User: The target is a tail assembly chaperone from Staphylococcaceae, possibly one domain of it: MQINYKGKQLELSFGFRFINTIDRINGTRMEQDGQNLNFGSGLESFVPMLQTGSPVLVGRAILAATQHHKKAPTMDDLDEILNDIADNVGLQEFADEIIEELGKQPMTRKIVSRAVEDELETKKAKKEKK

The starting antibody Fv, numbered sequentially along each chain, is: VH: QVQLVQSGAEVKKPGASVKVSCKASGYSPLKGQVHWVRQAPGQGLEWMGRIALYAGTIKYAPRLQDRVTMTRDTSTSTVYMELSSLRSEDTAVYYCARYLNDDLVYWGQGTTVTVSS VL: DVVMTQSPLSLPVTLGQPASISCKSSQSLLDIHGNNRLNWFQQRPGQSPRRLIYWASNRASGVPDRFSGSGSGTDFTLKISRVEAEDVGVYYCMQDVEFPHTFGQGTRLEIK

Co-folded model of the target and the binder:
């Protein structure tokens, strides 16, 4: 899975480095005994939130998925990258591609399957109640 | 005017391979997805797979995944479908279809592939 | 795979009369965004297919308003309010909610 960055195709990686980064930036935190604790559940909340196609979450996914490159994109590059995605694909469709890629991996497959099933049940309940 | 132009008709022997091209004009080379659909003589439509042009992600129909390869060349705005180990039942018209968004879909003219001994 | 079942498979119609084609799926076509991912395609004799309807009820650009789609979940219908000579061909429903994408068998529309 790739993005166009400065006229070149840049490969996204959804391995452990991606998972670890998302858990760190999106994880549940609380203070206990003067220490900050991270419960490492960030990916579990990230996938349902990413289903909305939010530019912020797509941007976070791209930064986390490109860290392994020598000249990786930074926060300052995201305006151009996200606008390019919106023009060529759509942010919602691109987010759906990310979720599909995460659903292929044994490490993240169950998290993705649960999030998709939960959202489908919500949509069915709303339509049946009409 | 937007057009998808496919490569010409081909006659192949069983066990050979065929590579069909689909070239777009009037579009950004990264915009949308290209799907491949085939139609055997007198039969309905069969989805073969798709390539997302921006992300480069590919999905193959499970029945064909061992024999089909889809590639893109963004510099020429061209997509390719290669089907290997051809059989007589692969005789069909092969279509490329470019999905620009949920509303806009354009089809190539079709490429007839005939597999005969 | 999602099985798509069309009826009728053959549809002779008198010019100017309405036509209706049914498509049933083996599972719900509702996606996580709330859209019913059902498409209708028309293939005129000797031509490439073209899309008429997407998301069950949205007419594609350039499609005449005599074509309409309806339905949700597993049951869908394509209607032609007044059949014209140019409507002769085969009509396919197709789901794009999951891979592989799958087509119905086709409905051949002919003028009596």
């Amino acid at each position: 899975m790739q993005i166009n960055y400065k006229g070149k195709q840049l490969e996204l990686s959804f391995g452990f480095r991606f998972i670890n980064t998302i858990d760190r930036i999106n994880g549940t935190r609380m203070e206990q005994d003067g220490q900050n604790l991270n419960f490492g559940s960030g990916l579990e909340s990230f996938v349902p939130m990413l289903q909305t196609g939010s530019p912020v979450l797509v941007g976070r996914a791209i930064l986390a998925a490109t860290q392994h490159h020598k000249k990786a994109p930074t926060m300052d590059d995201l305006d151009e990258i996200l606008n390019d995605i919106a023009d060529n694909v759509g942010l919602q469709e691109f987010a759906d591609e990310i979720i599909e890629e995460l659903g292929k991996q044994p490490m993240t497959r169950k998290i993705v399957s649960r999030a998709v099933e939960d959202e489908l049940e919500t949509k069915k309940a709303k339509k049946e109640k009409k | 005017q937007v057009q998808l132009v496919q490569s010409g008709a081909e006659v192949k022997k069983p066990g050979a391979s065929v590579k069909v091209s689909c070239k777009a004009s009037g579009y950004s080379p990264l915009k949308g997805q290209v799907h491949w659909v085939r139609q055997a003589p007198g039969q309905g439509l069969e989805w073969m797979g798709r390539i997302a042009l921006y992300a480069g992600t590919i999905k193959y129909a499970p029945r064909l995944q061992d024999r089909v390869t889809m590639t893109r060349d963004t510099s020429t705005s061209t997509v390719y479908m290669e089907l290997s180990s051809l059989r007589s039942e692969d005789t069909a018209v092969y279509y490329c279809a470019r999905y620009l968004n949920d509303d806009l879909v354009y089809w190539g003219q079709g490429t007839t592939v005939t597999v005969s001994s | 795979d999602v099985v798509m079942t069309q009826s009728p498979l053959s549809l002779p119609v008198t010019l100017g009369q309405p036509a209706s084609i049914s498509c049933k799926s083996s599972q719900s076509l509702l996606d996580i965004h709330g859209n019913n991912r059902l498409n209708w395609f028309q293939q005129r004799p000797g031509q490439s297919p073209r899309r008429l309807i997407y998301w069950a009820s949205n007419r594609a650009s350039g499609v005449p308003d005599r074509f309409s789609g309806s339905g949700s979940g597993t049951d869908f219908t394509l209607k032609i309010s007044r059949v014209e000579a140019e409507d002769v061909g085969v009509y396919y429903c197709m789901q794009d909610v999951e891979f592989p994408h799958t087509f119905g068998q086709g409905t051949r529309l002919e003028i009596k």

Model: Every structure and binding outcome here comes from computational prediction, not measurement.

User: Heavy Gly56, in CDR-H2, has no steady contact with the target. Does heavy p.Gly56Leu gain or lose affinity?

Model: It gains predicted affinity, so the swap is kept. Leucine rests against target Gln2, although heavy Arg72 loses its hydrogen bond to that residue. Adding a packing surface where there was no side chain probably outweighs the loss.

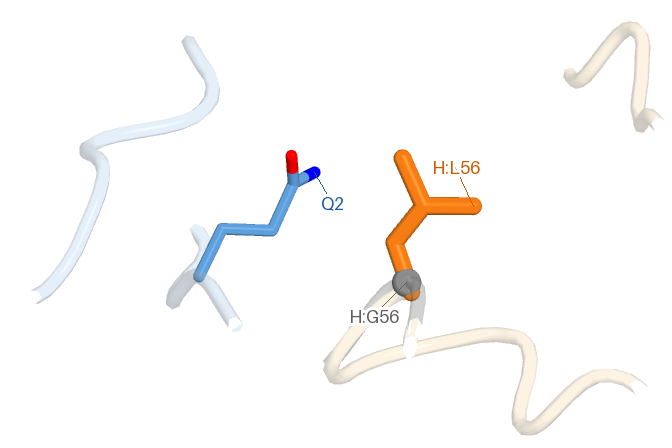
Heavy p.Gly56Leu beside target Gln2, with the old residue gray, the new one orange and the target blue. In every panel, a dashed line is a polar contact in that particular model; the text follows the consensus of the predictions, so the two can differ.

User: Heavy Ala52 grazes target Glu97, and heavy Asp102, in CDR-H3, sits near the like charge of target Glu93. What is expected from heavy p.Ala52Tyr + p.Asp102Arg?

Model: Binding is likely improved, and both swaps carry forward. The tyrosine packs against target Val89 and Glu97, while the arginine finds no steady partner. Heavy Ala55 now reaches target Phe94, though heavy Arg50 loses its salt bridge to target Glu100. Fuller packing, relief of charge repulsion or both could explain the gain.

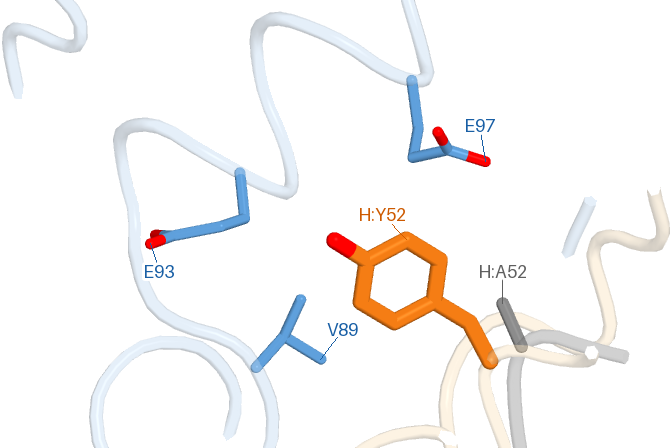
Heavy p.Ala52Tyr with target Val89, Glu93 and Glu97.

User: Heavy Lys31 hydrogen-bonds to the backbone of target Asp87. Light His33 lies against target Gln92 and hydrogen-bonds to target Asp96. Any benefit from heavy p.Lys31Thr + light p.His33Glu?

Model: None. The pair is a large predicted liability. The design has no reliable placement on the target, so its contacts are unknown. Glutamate may be repelled by target Asp96, but losing the lysine could also matter.

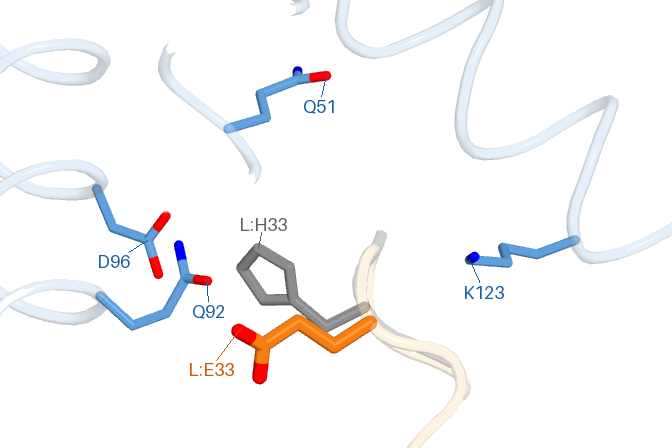
Light p.His33Glu laid onto the earlier design's pose, with target Gln51, Gln92, Asp96 and Lys123.

User: In CDR-H1, heavy Leu30 brushes target Asn88, and heavy Gly32 shares a backbone-to-backbone hydrogen bond with it. Is heavy p.Leu30Ile + p.Gly32Val an upgrade?

Model: No, it's a steep predicted downgrade, with no trustworthy bound arrangement. Both new residues branch close to the backbone and may disfavor the loop shape that meets target Asn88. Neither can be blamed alone.

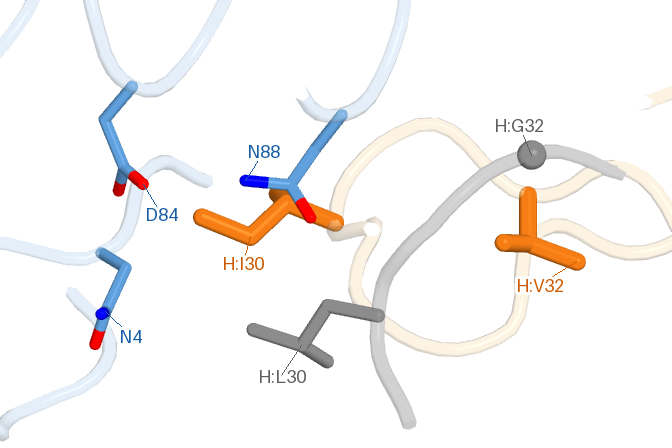
Heavy p.Leu30Ile + p.Gly32Val laid onto the earlier design's pose, with target Asn4, Asp84 and Asn88.

User: Heavy Ala55 touches target Met1 and Phe94, and its backbone hydrogen-bonds to that of target Gln2. Can I order heavy p.Ala55Gly without losing binding?

Model: No, predicted binding drops sharply. Glycine only skims target Gln2, losing the hydrogen bond and the packing, and the contacts of heavy Tyr52, Tyr54 and Leu56 shift. The alanine methyl probably seats the loop on a hydrophobic patch, whereas glycine leaves a gap and adds flexibility.

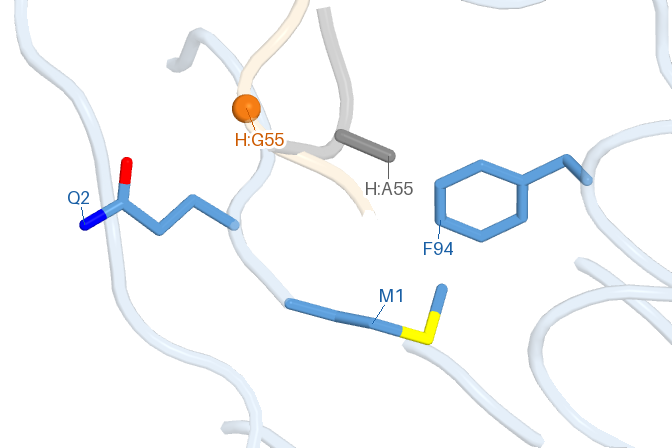
Heavy p.Ala55Gly with target Met1, Gln2 and Phe94.

User: So heavy Ala55 remains on target Met1 and Phe94. Nearby, heavy Thr57 touches target Met1 and hydrogen-bonds to target Glu97. Does heavy p.Ala55Leu + p.Thr57Ser gain or lose affinity?

Model: It gains modelled affinity and becomes the best design so far. Leucine keeps alanine's contacts and adds target Val89 and Glu97. Serine keeps the hydrogen bond but leaves target Met1, and heavy Tyr54 comes off target Phe94. Better filling of the hydrophobic patch would fit the glycine result, though serine's share can't be separated.

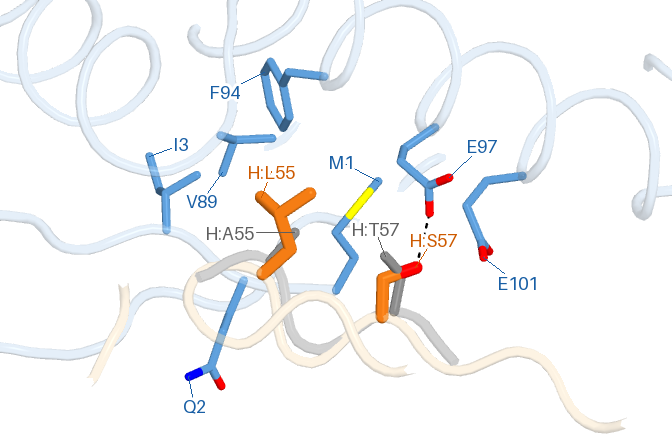
Heavy p.Ala55Leu + p.Thr57Ser with target Met1, Gln2, Val89, Phe94 and Glu97.

User: Heavy Gly32 still has its backbone bond to target Asn88. What is the expected outcome of heavy p.Gly32Asn?

Model: Binding is predicted to be badly impaired. Asparagine makes no lasting contact, and heavy Tyr54 loses both its packing against target Ile3 and its hydrogen bond to the backbone of target Asn4. As with valine, the loop may need a shape or a close approach that only glycine readily allows.

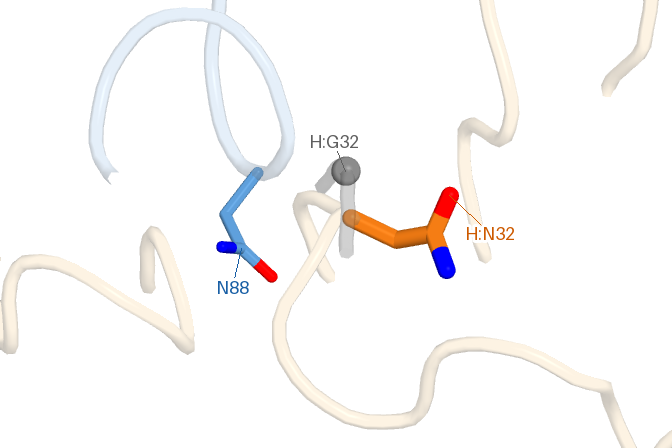
Heavy p.Gly32Asn with target Asn88.

User: Light His33, in CDR-L1, meets target Gln92 and Asp96. Any benefit from light p.His33Tyr?

Model: None, it's a predicted liability. Tyrosine keeps both interactions, adds packing against target Gln51 and Asp96, and hydrogen-bonds to the backbone of target Gln51. These contacts don't explain the decline: touching more of the target need not help.

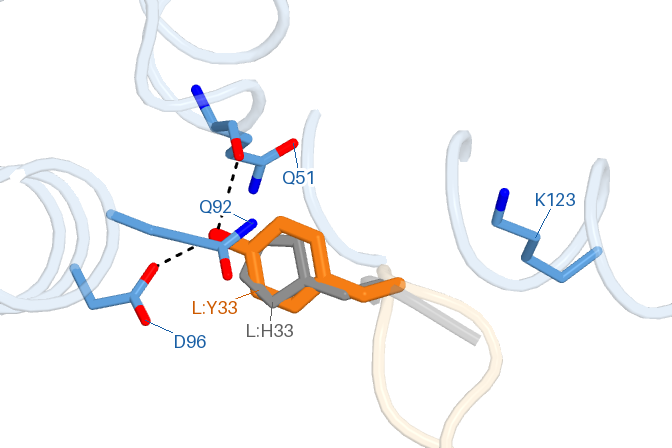
Light p.His33Tyr with target Gln51, Gln92, Asp96 and Lys123.

User: Next to that histidine, light Gly34 just reaches target Lys123 and Lys127. Is light p.His33Tyr + p.Gly34Ala an upgrade over the best design so far?

Model: No, it's a large computed downgrade. Tyrosine sits much as it does alone, adding a hydrogen bond to target Gln92. Alanine presses against target Lys123, and light Ile32 loses target Val116. The drop exceeds that of tyrosine alone, so alanine appears to add harm in this pairing, perhaps by constraining the loop.

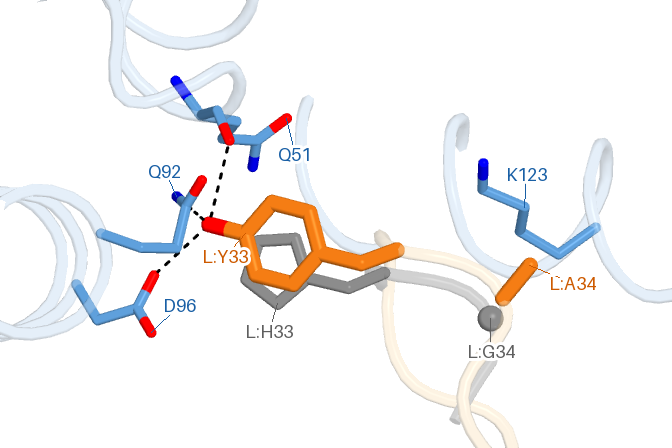
Light p.His33Tyr + p.Gly34Ala with target Gln51, Gln92, Asp96 and Lys123.

User: Light Asp31 makes glancing contact with target Leu120 and Lys123. Can I order light p.Asp31Ser without losing binding?

Model: Yes, predicted binding holds about steady, though the swap isn't carried forward. Serine grazes the same residues. Light His33 gains packing against target Asp96, while heavy Lys31 loses its bond to target Asp87. The aspartate's charge seems to contribute little.

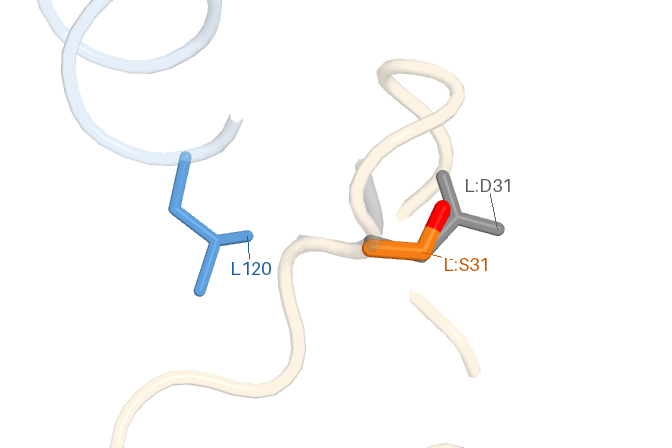
Light p.Asp31Ser with target Leu120.

User: Heavy Arg50 forms a salt bridge with target Glu97, and light Asp31 keeps its faint contacts. What is expected from heavy p.Arg50Lys + light p.Asp31Trp?

Model: Predicted binding is severely impaired, and no dependable complex emerges. The shorter lysine may fail to reproduce arginine's salt bridge, or tryptophan may be too bulky for a spot that accepts aspartate and serine. Either or both could be responsible.

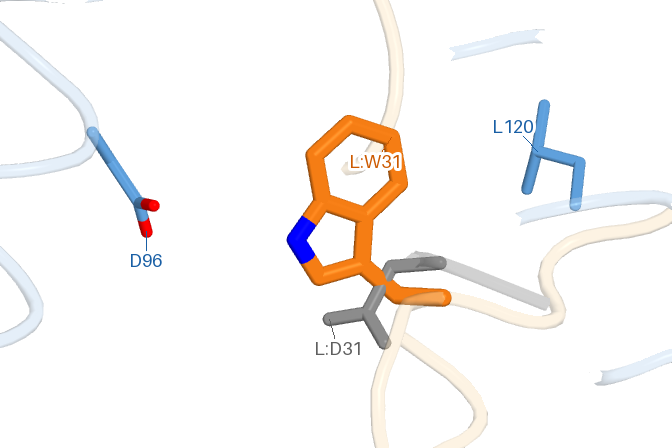
Light p.Asp31Trp laid onto the earlier design's pose, with target Asp96 and Leu120.

User: Heavy Lys31 bonds to the backbone of target Asp87, and heavy Arg102 only skims target Glu93. Any benefit from heavy p.Lys31Arg + p.Arg102Lys?

Model: No predicted benefit and no harm, so the best design so far stands. The new arginine lightly touches target Asp87 and Asn88 without that hydrogen bond, and the new lysine has no stable partner. Both swaps preserve positive charge, and the bond looks dispensable.

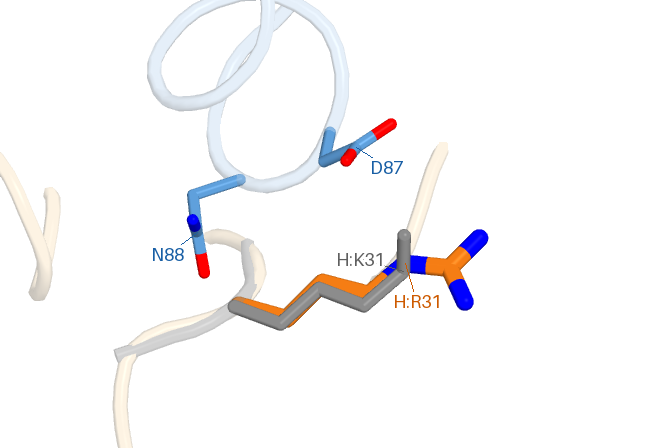
Heavy p.Lys31Arg with target Asp87 and Asn88.

User: Light Leu30 lies against target Lys123 and Lys127. Does light p.Leu30Glu gain or lose affinity?

Model: It loses predicted affinity. Glutamate forms a salt bridge with target Lys127, but leucine's packing disappears and light Ile32 loses target Val116. Lysines have long hydrocarbon stems, and covering them may be worth more here than pairing with a charged tip.

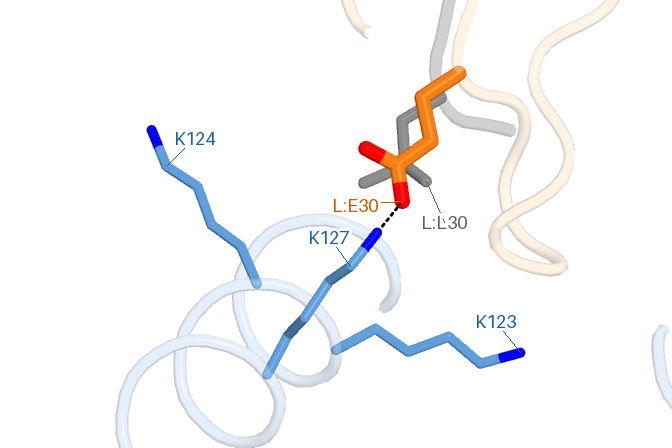
Light p.Leu30Glu with target Lys123, Lys124 and Lys127.

User: Heavy Tyr52 covers target Val89 and Glu97, while light Ile32 nestles among target Gln51, Val116, Glu119 and Leu120. Is heavy p.Tyr52Lys + light p.Ile32His an upgrade?

Model: No, it's a major predicted downgrade. Lysine forms a salt bridge with target Glu97 but gives up target Val89, and heavy Arg50 loses its own bridge to that glutamate. Histidine retains only target Val116, and heavy Tyr54 parts from target Asp84. Reduced hydrophobic packing on both chains is a plausible cause, but the swaps' effects can't be separated.

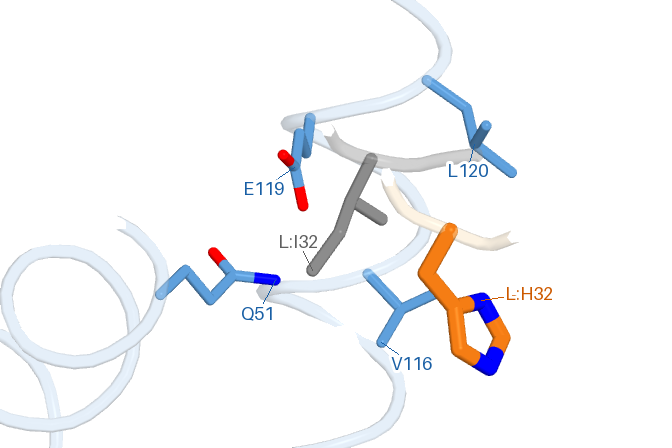
Light p.Ile32His with target Gln51, Val116, Glu119 and Leu120.

User: Which design is best overall?

Model: The one carrying heavy p.Ala52Tyr + p.Ala55Leu + p.Gly56Leu + p.Thr57Ser + p.Asp102Arg, with the light chain unchanged. It is predicted to bind far better than the start, with a confidently modelled interface: VH: QVQLVQSGAEVKKPGASVKVSCKASGYSPLKGQVHWVRQAPGQGLEWMGRIYLYLLSIKYAPRLQDRVTMTRDTSTSTVYMELSSLRSEDTAVYYCARYLNRDLVYWGQGTTVTVSS VL: DVVMTQSPLSLPVTLGQPASISCKSSQSLLDIHGNNRLNWFQQRPGQSPRRLIYWASNRASGVPDRFSGSGSGTDFTLKISRVEAEDVGVYYCMQDVEFPHTFGQGTRLEIK

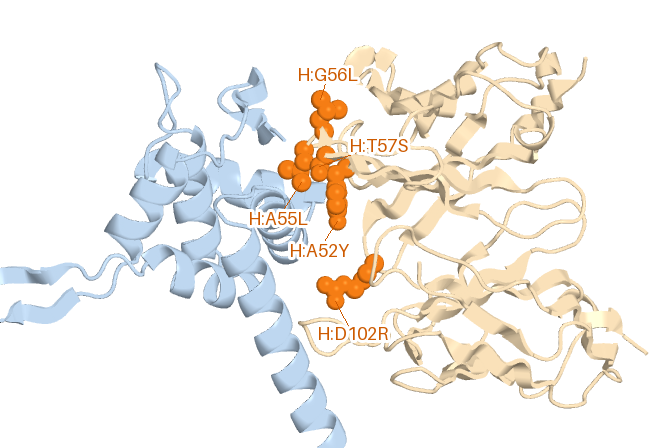
The whole final complex, with the target pale blue, the binder pale orange and side chains that differ from the start as orange spheres.

User: What does this target want from a binder?

Model: The predictions favor substantial aromatic and aliphatic side chains in CDR-H2. Heavy Tyr52, Tyr54, Leu55 and Leu56 together cover the target's N-terminal residues and its helical surface around Ile85, Val89 and Phe94. Around them, the target's acids take positive or hydrogen-bonding partners: heavy Arg50 and Ser57 for target Glu97, heavy Lys59 for target Glu100, and light His33 for target Asp96. Aliphatic light Leu30 and Ile32 suit the target's helical stretch from Val116 to Lys127.

They also favor keeping glycine at heavy 32 and probably light 34, and possibly keeping acids away from target Glu93 and Asp96. Heavy 31, heavy 102 and light 31 tolerate the conservative or small replacements tried. The predictions disfavor glycine at heavy 55, tyrosine at light 33, and trading hydrophobic packing for a salt bridge.